# Side-chain replacements in an antibody Fv against a DUF3024 protein

The target was a DUF3024 domain-containing protein from Actinomycetota, possibly one domain of a longer chain. Its site combined a charged, polar helix with neighbouring strands, a tryptophan-bearing loop and the C-terminal end of the sequence.

Target sequence: MAVPDPHLRQIVRWCEGRIPERALHQVRVECTVRASHVTIYEVRAPWADGPRRAIAQLRHDGSLWRLYGPDRNARWQPLPDVPPHSTPGPLLDVVGGEPGFW

Starting antibody Fv: VH: QVQLVESGGGVVRPGRSLRLSCAASGFTFSDFDMNWVRQAPGKGLEWVAYIKEDGSKKYYRDSVKGRFTISRDDSKNTLYLQMNSLRTEDTAVYYCARDPFYKPYYDDSSDGKPVWGLGTTVTVSS VL: DIVMTQSPLSLSVTPGEPASISCRSSQSLSLIDNINLLDWYLQKPGHSPQLLIYLASDRASGVPDRFSGSGSGTEYTLKISRVEAEDVGVYYCMQMGKDSDTFGQGTKLEIK

Predicted structure:
């Protein structure tokens, strides 16, 4: 099932806004879409062998978005204290506000 | 192989203008954000201006805003700094500096590292 | 502009001994705890500056592992575990802000 286009654009714009223009040559925040999952990554220079770290994943079930974080084994776990939302904004606020994702 | 060569420095009186050029070779100039950095005699480094690879963004240190203009001509592989209303405190060696190339998930067969030129000297004195 | 303050401004080190240089910013350089927009440069005598460390702690290509960077928020440190003769020069921290960059004053490292 595909994710809603307006929501995907919102997630992409959020990612693009994380890093000041001046620093984009050193680090970026990017996302990839696979089916109904949007994974947010931190990507550091140098790009060919640079670290790429999955920070968070947003999953859409057809109606609602839910926020997932990686456990210590890099497996996705839902965050029990974060309720699902009909739009990604509130979940993105959690990712941006919580140092533990980064 | 990768090279930045500045020119256009000289001795001028306050209030006059100079245009610095930076000729780039050995890499795809249009892929890179560029900077001017200066160093006054016996002093530390001072960032002056920045231009994005596509020219869409330009930033300046406060003390040069309104007087200096950074620009690029990708067809000539050249970066410019137009310096108007020069002051004695603008006296420095001016370096052209290349930011790293950003290209995620590809090999980086281009160098991609920061590269600095050798500098050109601007002296503003009466 | 963000003010960058280095200490010490001059440092004389016996070869083989460690060195430590501090950099303080007037505002946080952290986007989040793990992303710190702070570079370290070395300008060797007679040369243009070279990048040593970016993102506060990541070594640039070709930089020996005796150089390390750390810090977050407004306080950052460059360490050299064993100073060598080739390490002589002036060390600068630099921040990248939204619309400006700022260097620290520089720290001159000399060999005793």
């Amino acid at each position: 099932m595909a994710v809603p286009d307006p929501h995907l654009r919102q997630i992409v714009r959020w990612c693009e806004g994380r890093i000041p223009e001046r620093a984009l040559h050193q680090v970026r925040v990017e996302c990839t879409v696979r089916a109904s999952h949007v994974t947010i990554y931190e990507v550091r220079a140098p790009w060919a062998d640079g670290p790429r770290r999955a920070i968070a994943q947003l999953r859409h079930d057809g109606s609602l978005w839910r926020l997932y974080g990686p456990d210590r084994n890099a497996r996705w776990q839902p965050l029990p204290d974060v309720p699902p939302h009909s739009t990604p904004g509130p979940l993105l606020d959690v990712v941006g506000g919580e140092p533990g994702f980064w | 192989q990768v090279q930045l060569v500045e020119s256009g420095g000289g001795v001028v009186r306050p209030g006059r203008s100079l245009r610095l050029s930076c000729a780039a070779s050995g890499f795809t100039f249009s892929d890179f954000d560029m900077n001017w950095v200066r160093q006054a005699p016996g002093k530390g480094l001072e960032w002056v201006a920045y231009i994005k690879e596509d020219g869409s963004k330009k930033y300046y240190r406060d003390s040069v805003k309104g007087r200096f203009t950074i620009s690029r001509d990708d067809s000539k592989n050249t970066l410019y700094l137009q310096m108007n209303s020069l002051r004695t405190e603008d006296t420095a060696v001016y370096y052209c500096a290349r930011d790293p190339f950003y290209k995620p998930y590809y090999d980086d067969s281009s160098d991609g590292k920061p590269v600095w030129g050798l500098g050109t000297t601007v002296t503003v004195s009466s | 502009d963000i003010v960058m303050t280095q200490s010490p401004l001059s440092l004389s080190v016996t070869p083989g001994e460690p060195a430590s240089i501090s950099c303080r910013s007037s505002q946080s350089l952290s986007l989040i705890d793990n992303i710190n927009l702070l570079d370290w440069y070395l300008q060797k005598p007679g040369h243009s500056p070279q990048l040593l460390i970016y993102l506060a702690s990541d070594r640039a290509s070709g930089v020996p592992d005796r150089f390390s960077g750390s810090g977050s928020g407004t306080e950052y440190t460059l360490k050299i575990s064993r100073v060598e003769a080739e390490d002589v020069g002036v060390y600068y921290c630099m921040q990248m802000g939204k619309d400006s960059d700022t260097f620290g004053q520089g720290t001159k490292l000399e060999i005793k």

All structures and binding outcomes were a model's in silico predictions, not measurements. Binder residues carry H: for the heavy chain or L: for the light, and target residues have no prefix. Numbering runs sequentially along each chain, without an antibody scheme. Each mutant was made from, and compared with, the best design so far, called the working design.

## L:p.Leu31Arg

With L:p.Leu31Arg, in CDR-L1, predicted affinity stayed about level. The leucine had rested against Ile19 and Pro20. Arginine kept only the Ile19 contact, while L:Asp101 gained packing against Arg22. Arginine's aliphatic stem may have partly stood in for leucine. The replacement was not kept.

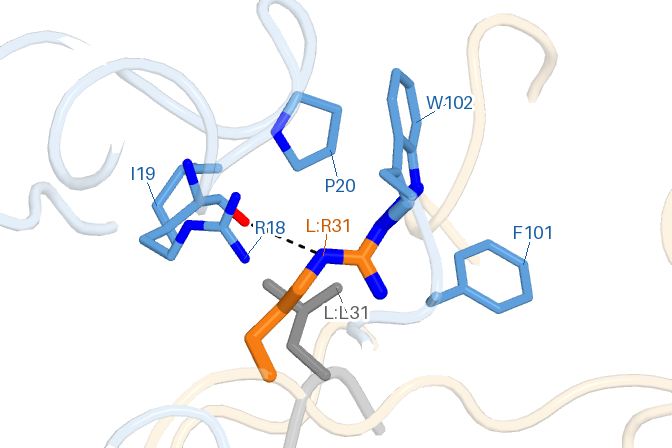
L:p.Leu31Arg near Ile19 and Pro20, with the old side chain gray, the new one orange and target residues blue. The close-ups each come from a single predicted structure, whose polar contacts are dashed; the text counts only contacts that most of the models share.

## L:p.Ile35Trp

The computed verdict on L:p.Ile35Trp was destabilizing for binding. This CDR-L1 isoleucine had nestled among Val27, Glu42 and Trp102, and the mutant could not be placed reliably. A bulky indole probably did not fit that space, and isoleucine stayed.

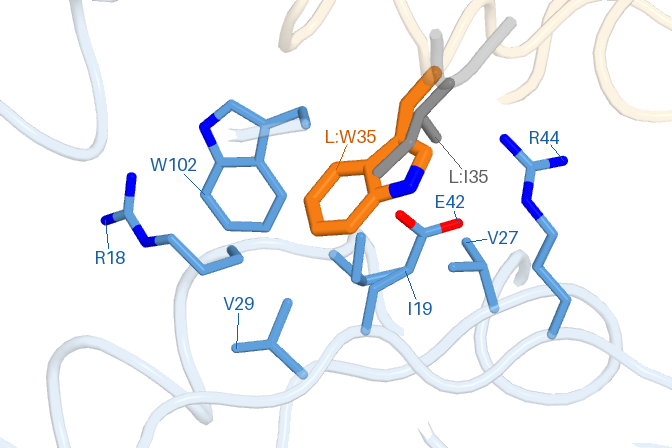
L:p.Ile35Trp with Val27, Glu42 and Trp102.

## H:p.Asp99Leu

Taken on its own, H:p.Asp99Leu appeared to disfavor predicted binding. The CDR-H3 aspartate had formed a salt bridge with Arg22 and leaned on His25. Leucine cannot pair with a charge, which may explain the decline, although the mutant's binding geometry was too uncertain to confirm it. Aspartate was retained.

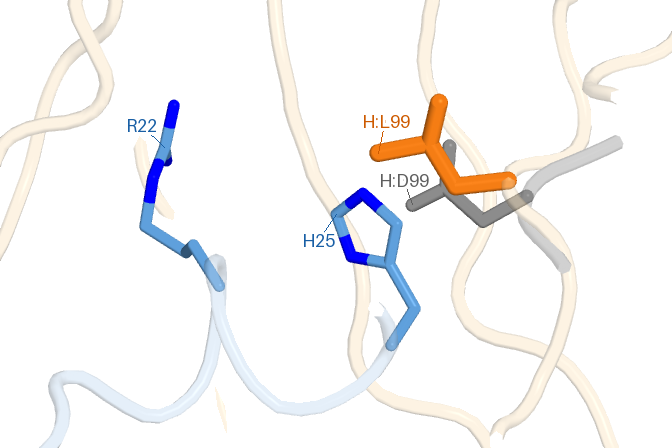
H:p.Asp99Leu beside Arg22 and His25.

## L:p.Ile32Ser

Predicted affinity rose with L:p.Ile32Ser, in CDR-L1. Isoleucine had simply lain against Trp102, whereas serine kept that contact and hydrogen-bonded to its backbone. L:Asp33 also gained a main-chain hydrogen bond with Trp102, and L:Asn34 reached Arg53. A small polar residue plausibly let the loop settle against the exposed backbone at the target's end. This mutant became the working design.

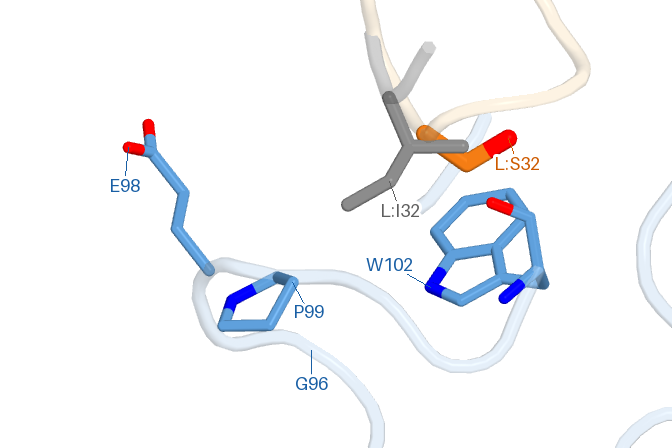
L:p.Ile32Ser near Pro99 and Trp102.

## H:p.Lys52Leu and L:p.Ile35Pro

The pairing of H:p.Lys52Leu and L:p.Ile35Pro was predicted to be strongly destabilizing for binding. The CDR-H2 lysine had made a salt bridge with Glu21, and the isoleucine had touched Val27, Glu42 and Trp102. No dependable arrangement emerged for the mutant. The lost charge, a proline-distorted CDR-L1 or both could have been responsible. Neither replacement was kept.

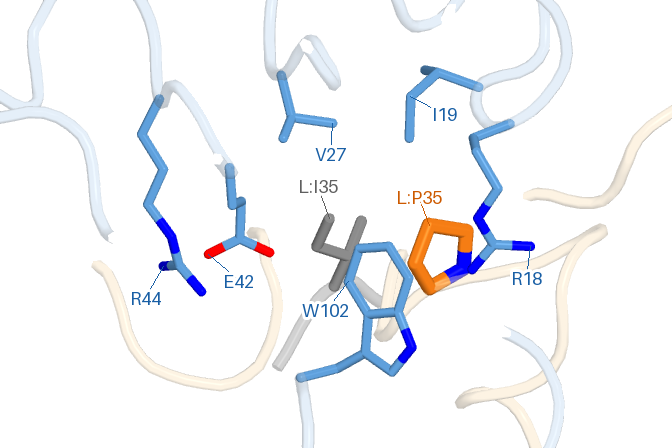
L:p.Ile35Pro with Val27, Glu42 and Trp102.

## L:p.Asp39Leu

By itself, L:p.Asp39Leu appeared to disfavor binding in the model. The CDR-L1 aspartate had hydrogen-bonded to Gln26, but leucine found no lasting partner. H:Pro100 also lost His25 and H:Tyr102 lost Arg28, although L:Asp33 picked up Pro99. The glutamine amide probably needed a polar partner here, and aspartate stayed.

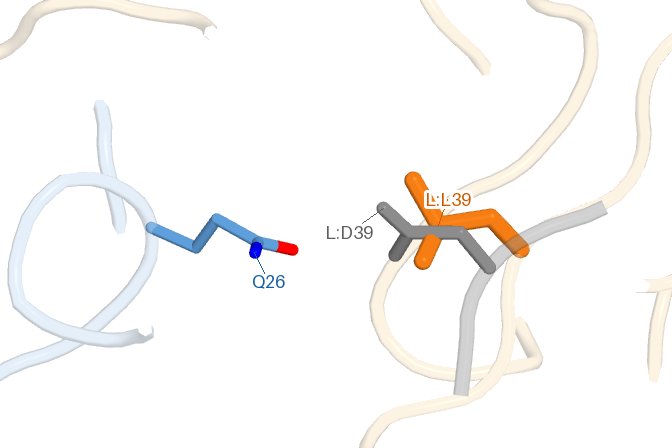
L:p.Asp39Leu beside Gln26.

## L:p.Asp58Gln

Predicted affinity was essentially flat after L:p.Asp58Gln, in CDR-L2. A salt bridge with Arg44 dwindled to a glancing touch. Elsewhere, H:Lys57 lost its bridge to Glu21 and H:Tyr102 lost Arg28, while H:Pro104 met Arg28 and Trp47 and L:Asp33 bonded to the Gly100 backbone. These gains may have offset the losses. The working design was unchanged.

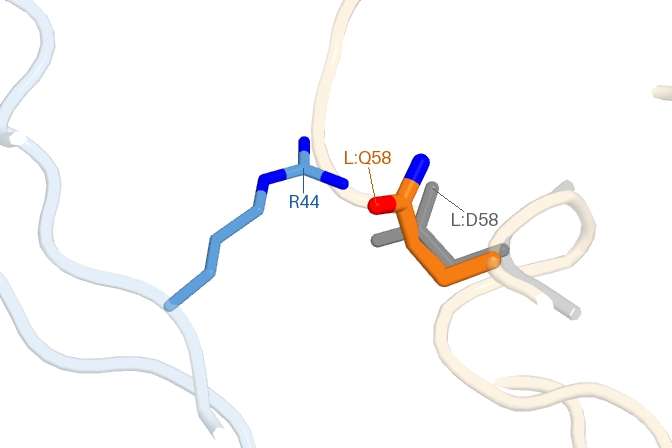
L:p.Asp58Gln beside Arg44.

## H:p.Tyr50Gly

For H:p.Tyr50Gly, in CDR-H2, the computed verdict was stabilizing for binding. Tyrosine had pressed against Arg22, whereas glycine made no persistent contact. Packing between H:Lys52 and Glu21 and between L:Asn34 and Arg53 also disappeared, as did the hydrogen bond from H:Tyr102 to Arg28. These losses did not explain the improvement, though removing the ring might have eased crowding around Arg22. The glycine joined L:Ser32 in the working design.

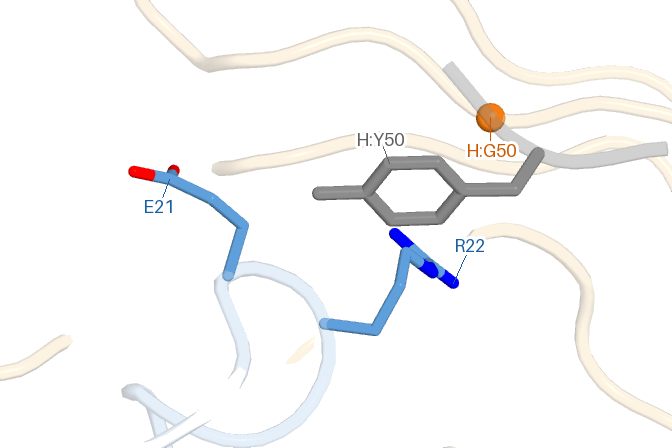
H:p.Tyr50Gly near Glu21 and Arg22.

## L:p.Leu31Lys

Taken alone, L:p.Leu31Lys appeared to weaken predicted binding. Lysine touched Ile19 and Pro20 just as leucine had, so the contacts offered no explanation. Charge alone was also an unconvincing cause, since arginine had been tolerated here in an earlier working design. Leucine remained.

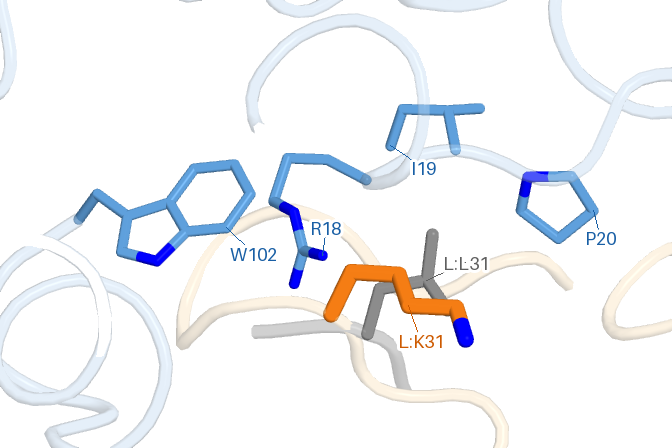
L:p.Leu31Lys near Ile19 and Pro20.

## L:p.Asn34Ile

Modelled affinity fell with L:p.Asn34Ile, in CDR-L1. The backbone hydrogen bond to Arg44 survived, but packing shifted from Trp102 to Arg53. Asparagine may have suited this partly polar spot beside Trp102 better than a branched hydrocarbon did, and it was retained.

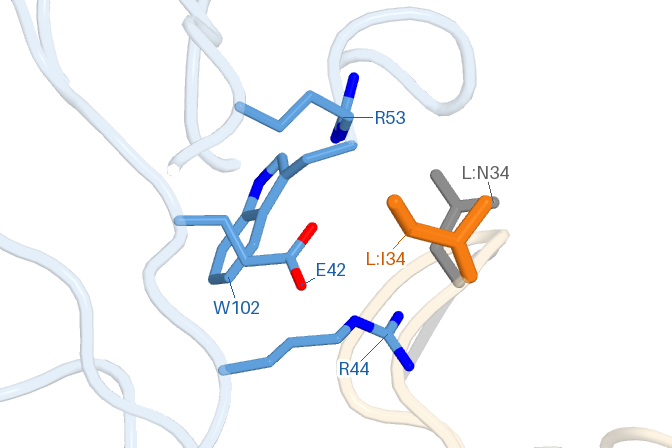
L:p.Asn34Ile with Arg44, Arg53 and Trp102.

## L:p.Tyr54His

The framework replacement L:p.Tyr54His was computed to be strongly destabilizing for binding. Tyrosine had lain across Gln26 and Ala45 and hydrogen-bonded to the Ala45 backbone, whereas histidine only grazed Gln26. L:Met96 also lost Arg22, while L:Asn34 regained Arg53. The shorter histidine probably could not match the reach of tyrosine's ring and hydroxyl. Tyrosine stayed.

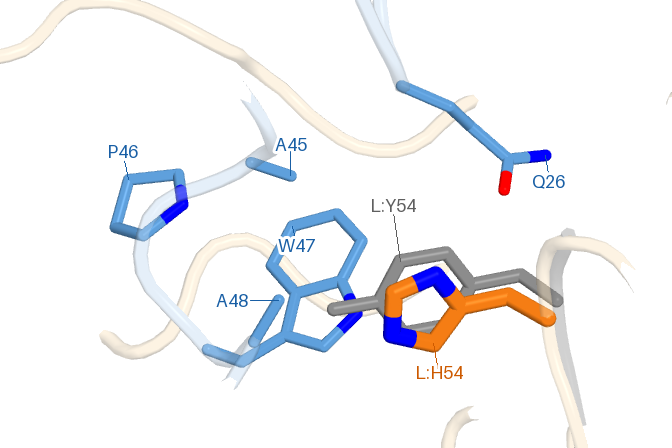
L:p.Tyr54His near Gln26, Ala45 and Pro46.

## L:p.Asp33Leu and L:p.Met96Asp

Taken together, L:p.Asp33Leu and L:p.Met96Asp appeared to disfavor predicted binding sharply. The CDR-L1 aspartate had shared a main-chain hydrogen bond with Trp102, and the CDR-L3 methionine had fitted against Arg22, Ala23 and Gln26. The mutant's position on the target was uncertain. Burying a carboxylate in place of methionine may have been costly, but the two effects could not be separated. Both replacements were dropped.

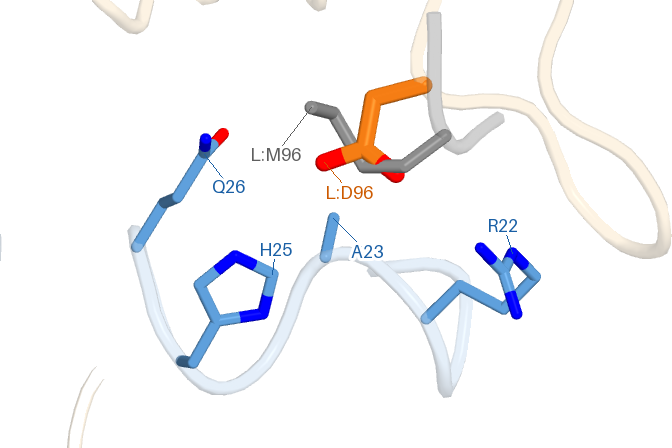
L:p.Met96Asp with Arg22, Ala23 and Gln26.

## H:p.Phe101Pro and L:p.Met96Ile

Predicted affinity went up with H:p.Phe101Pro and L:p.Met96Ile. In CDR-H3, proline preserved the backbone hydrogen bond to Trp47, and neighbouring H:Tyr102 gained packing against His25 and a backbone hydrogen bond to Arg28. Isoleucine held Arg22 and Ala23 but gave up Gln26. Proline may have steadied the loop, or isoleucine may have fitted the helix more neatly, but neither was tested alone. Both entered the working design.

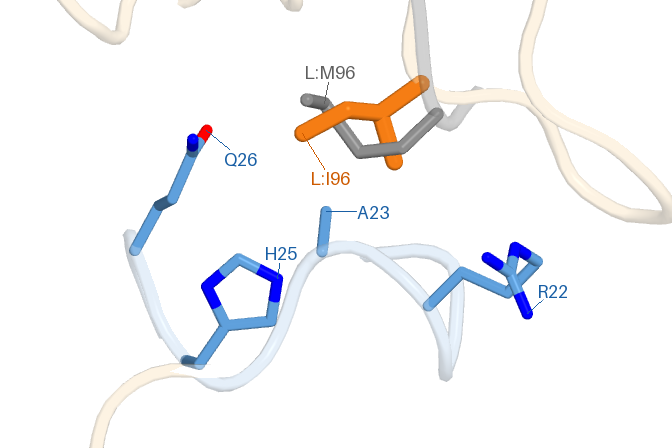
L:p.Met96Ile with Arg22, Ala23 and Gln26.

## H:p.Pro104Asp

The computed verdict on H:p.Pro104Asp, in CDR-H3, was roughly neutral for binding. Proline had rested on Trp47 and Ala48, while aspartate had no consistent contact, suggesting that this packing contributed little. The replacement was not adopted.

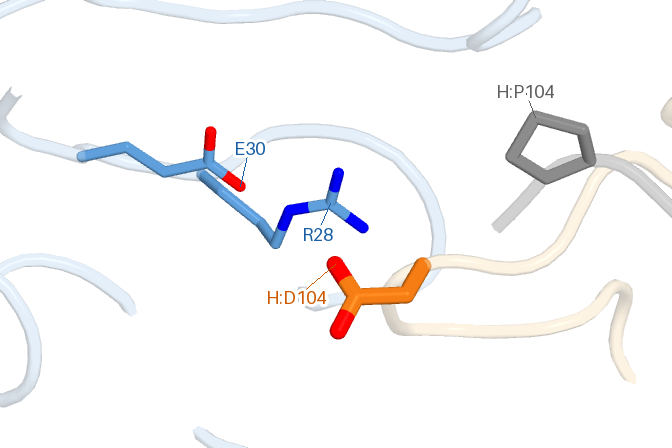
H:p.Pro104Asp near Arg28 and Glu30, with the old binder laid onto the new pose.

## H:p.Lys57Ser

On its own, H:p.Lys57Ser appeared binding-neutral in the prediction. The CDR-H2 lysine had lain against Glu21 and formed a salt bridge with it. Serine offered a hydrogen bond instead, which apparently served about as well. Lysine stayed.

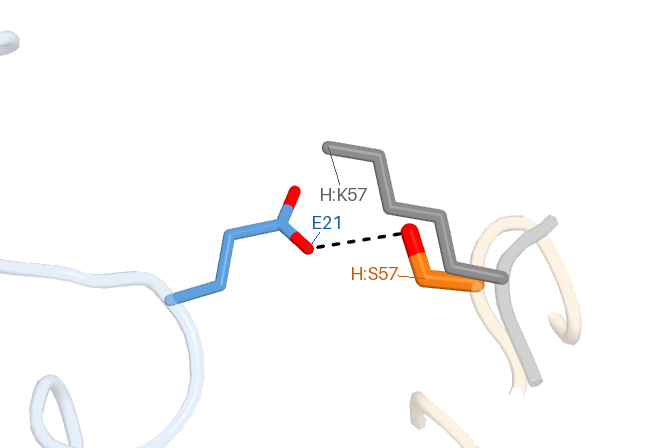
H:p.Lys57Ser beside Glu21.

## The resulting design

The best design overall carried L:p.Ile32Ser, H:p.Tyr50Gly, H:p.Phe101Pro and L:p.Met96Ile. Its predicted binding was far better than that of the starting Fv, and its interface was modelled with confidence.

Final sequences: VH: QVQLVESGGGVVRPGRSLRLSCAASGFTFSDFDMNWVRQAPGKGLEWVAGIKEDGSKKYYRDSVKGRFTISRDDSKNTLYLQMNSLRTEDTAVYYCARDPPYKPYYDDSSDGKPVWGLGTTVTVSS VL: DIVMTQSPLSLSVTPGEPASISCRSSQSLSLSDNINLLDWYLQKPGHSPQLLIYLASDRASGVPDRFSGSGSGTEYTLKISRVEAEDVGVYYCMQIGKDSDTFGQGTKLEIK

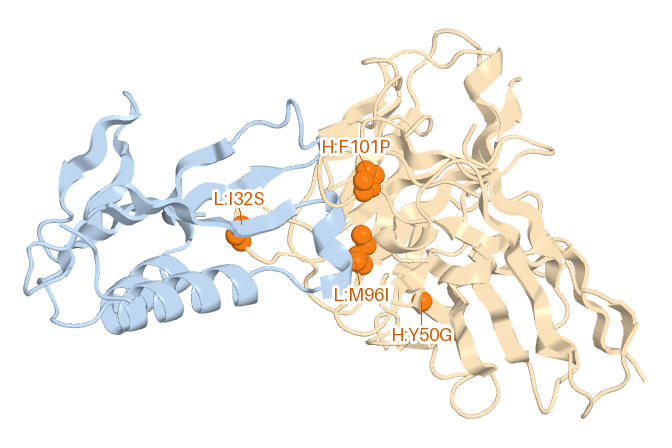
The whole final complex, with the target pale blue, the binder pale orange and side chains that differ from the start as orange spheres.

## What the target wanted from a binder

Around Gln26 and the adjoining strands, the predictions favored closely matched light-chain partners: the long, hydroxyl-bearing ring of L:Tyr54 against Gln26 and Ala45, the hydrogen-bond acceptor L:Asp39 at Gln26, and the compact hydrophobe L:Ile35 among Val27, Glu42 and Trp102. Beside Trp102 they preferred small polar side chains, L:Ser32 and L:Asn34, to isoleucine.

Along the helix, they favored glycine over tyrosine at H:50 and aspartate over leucine at H:99. In the final model, H:Asp99 lay against His25, while Arg22 formed a salt bridge with L:Asp101, hydrogen-bonded to H:Asn35 and rested against H:Trp47 and H:Tyr59. H:Pro101 and L:Ile96 were favored as a pair, whereas H:Lys57, H:Pro104 and L:Asp58 each tolerated the one alternative tried.

The predictions argued against extra bulk at L:35, a shorter ring at L:54, lysine at L:31 and hydrocarbon side chains in place of the polar ones at L:34, L:39 and H:99.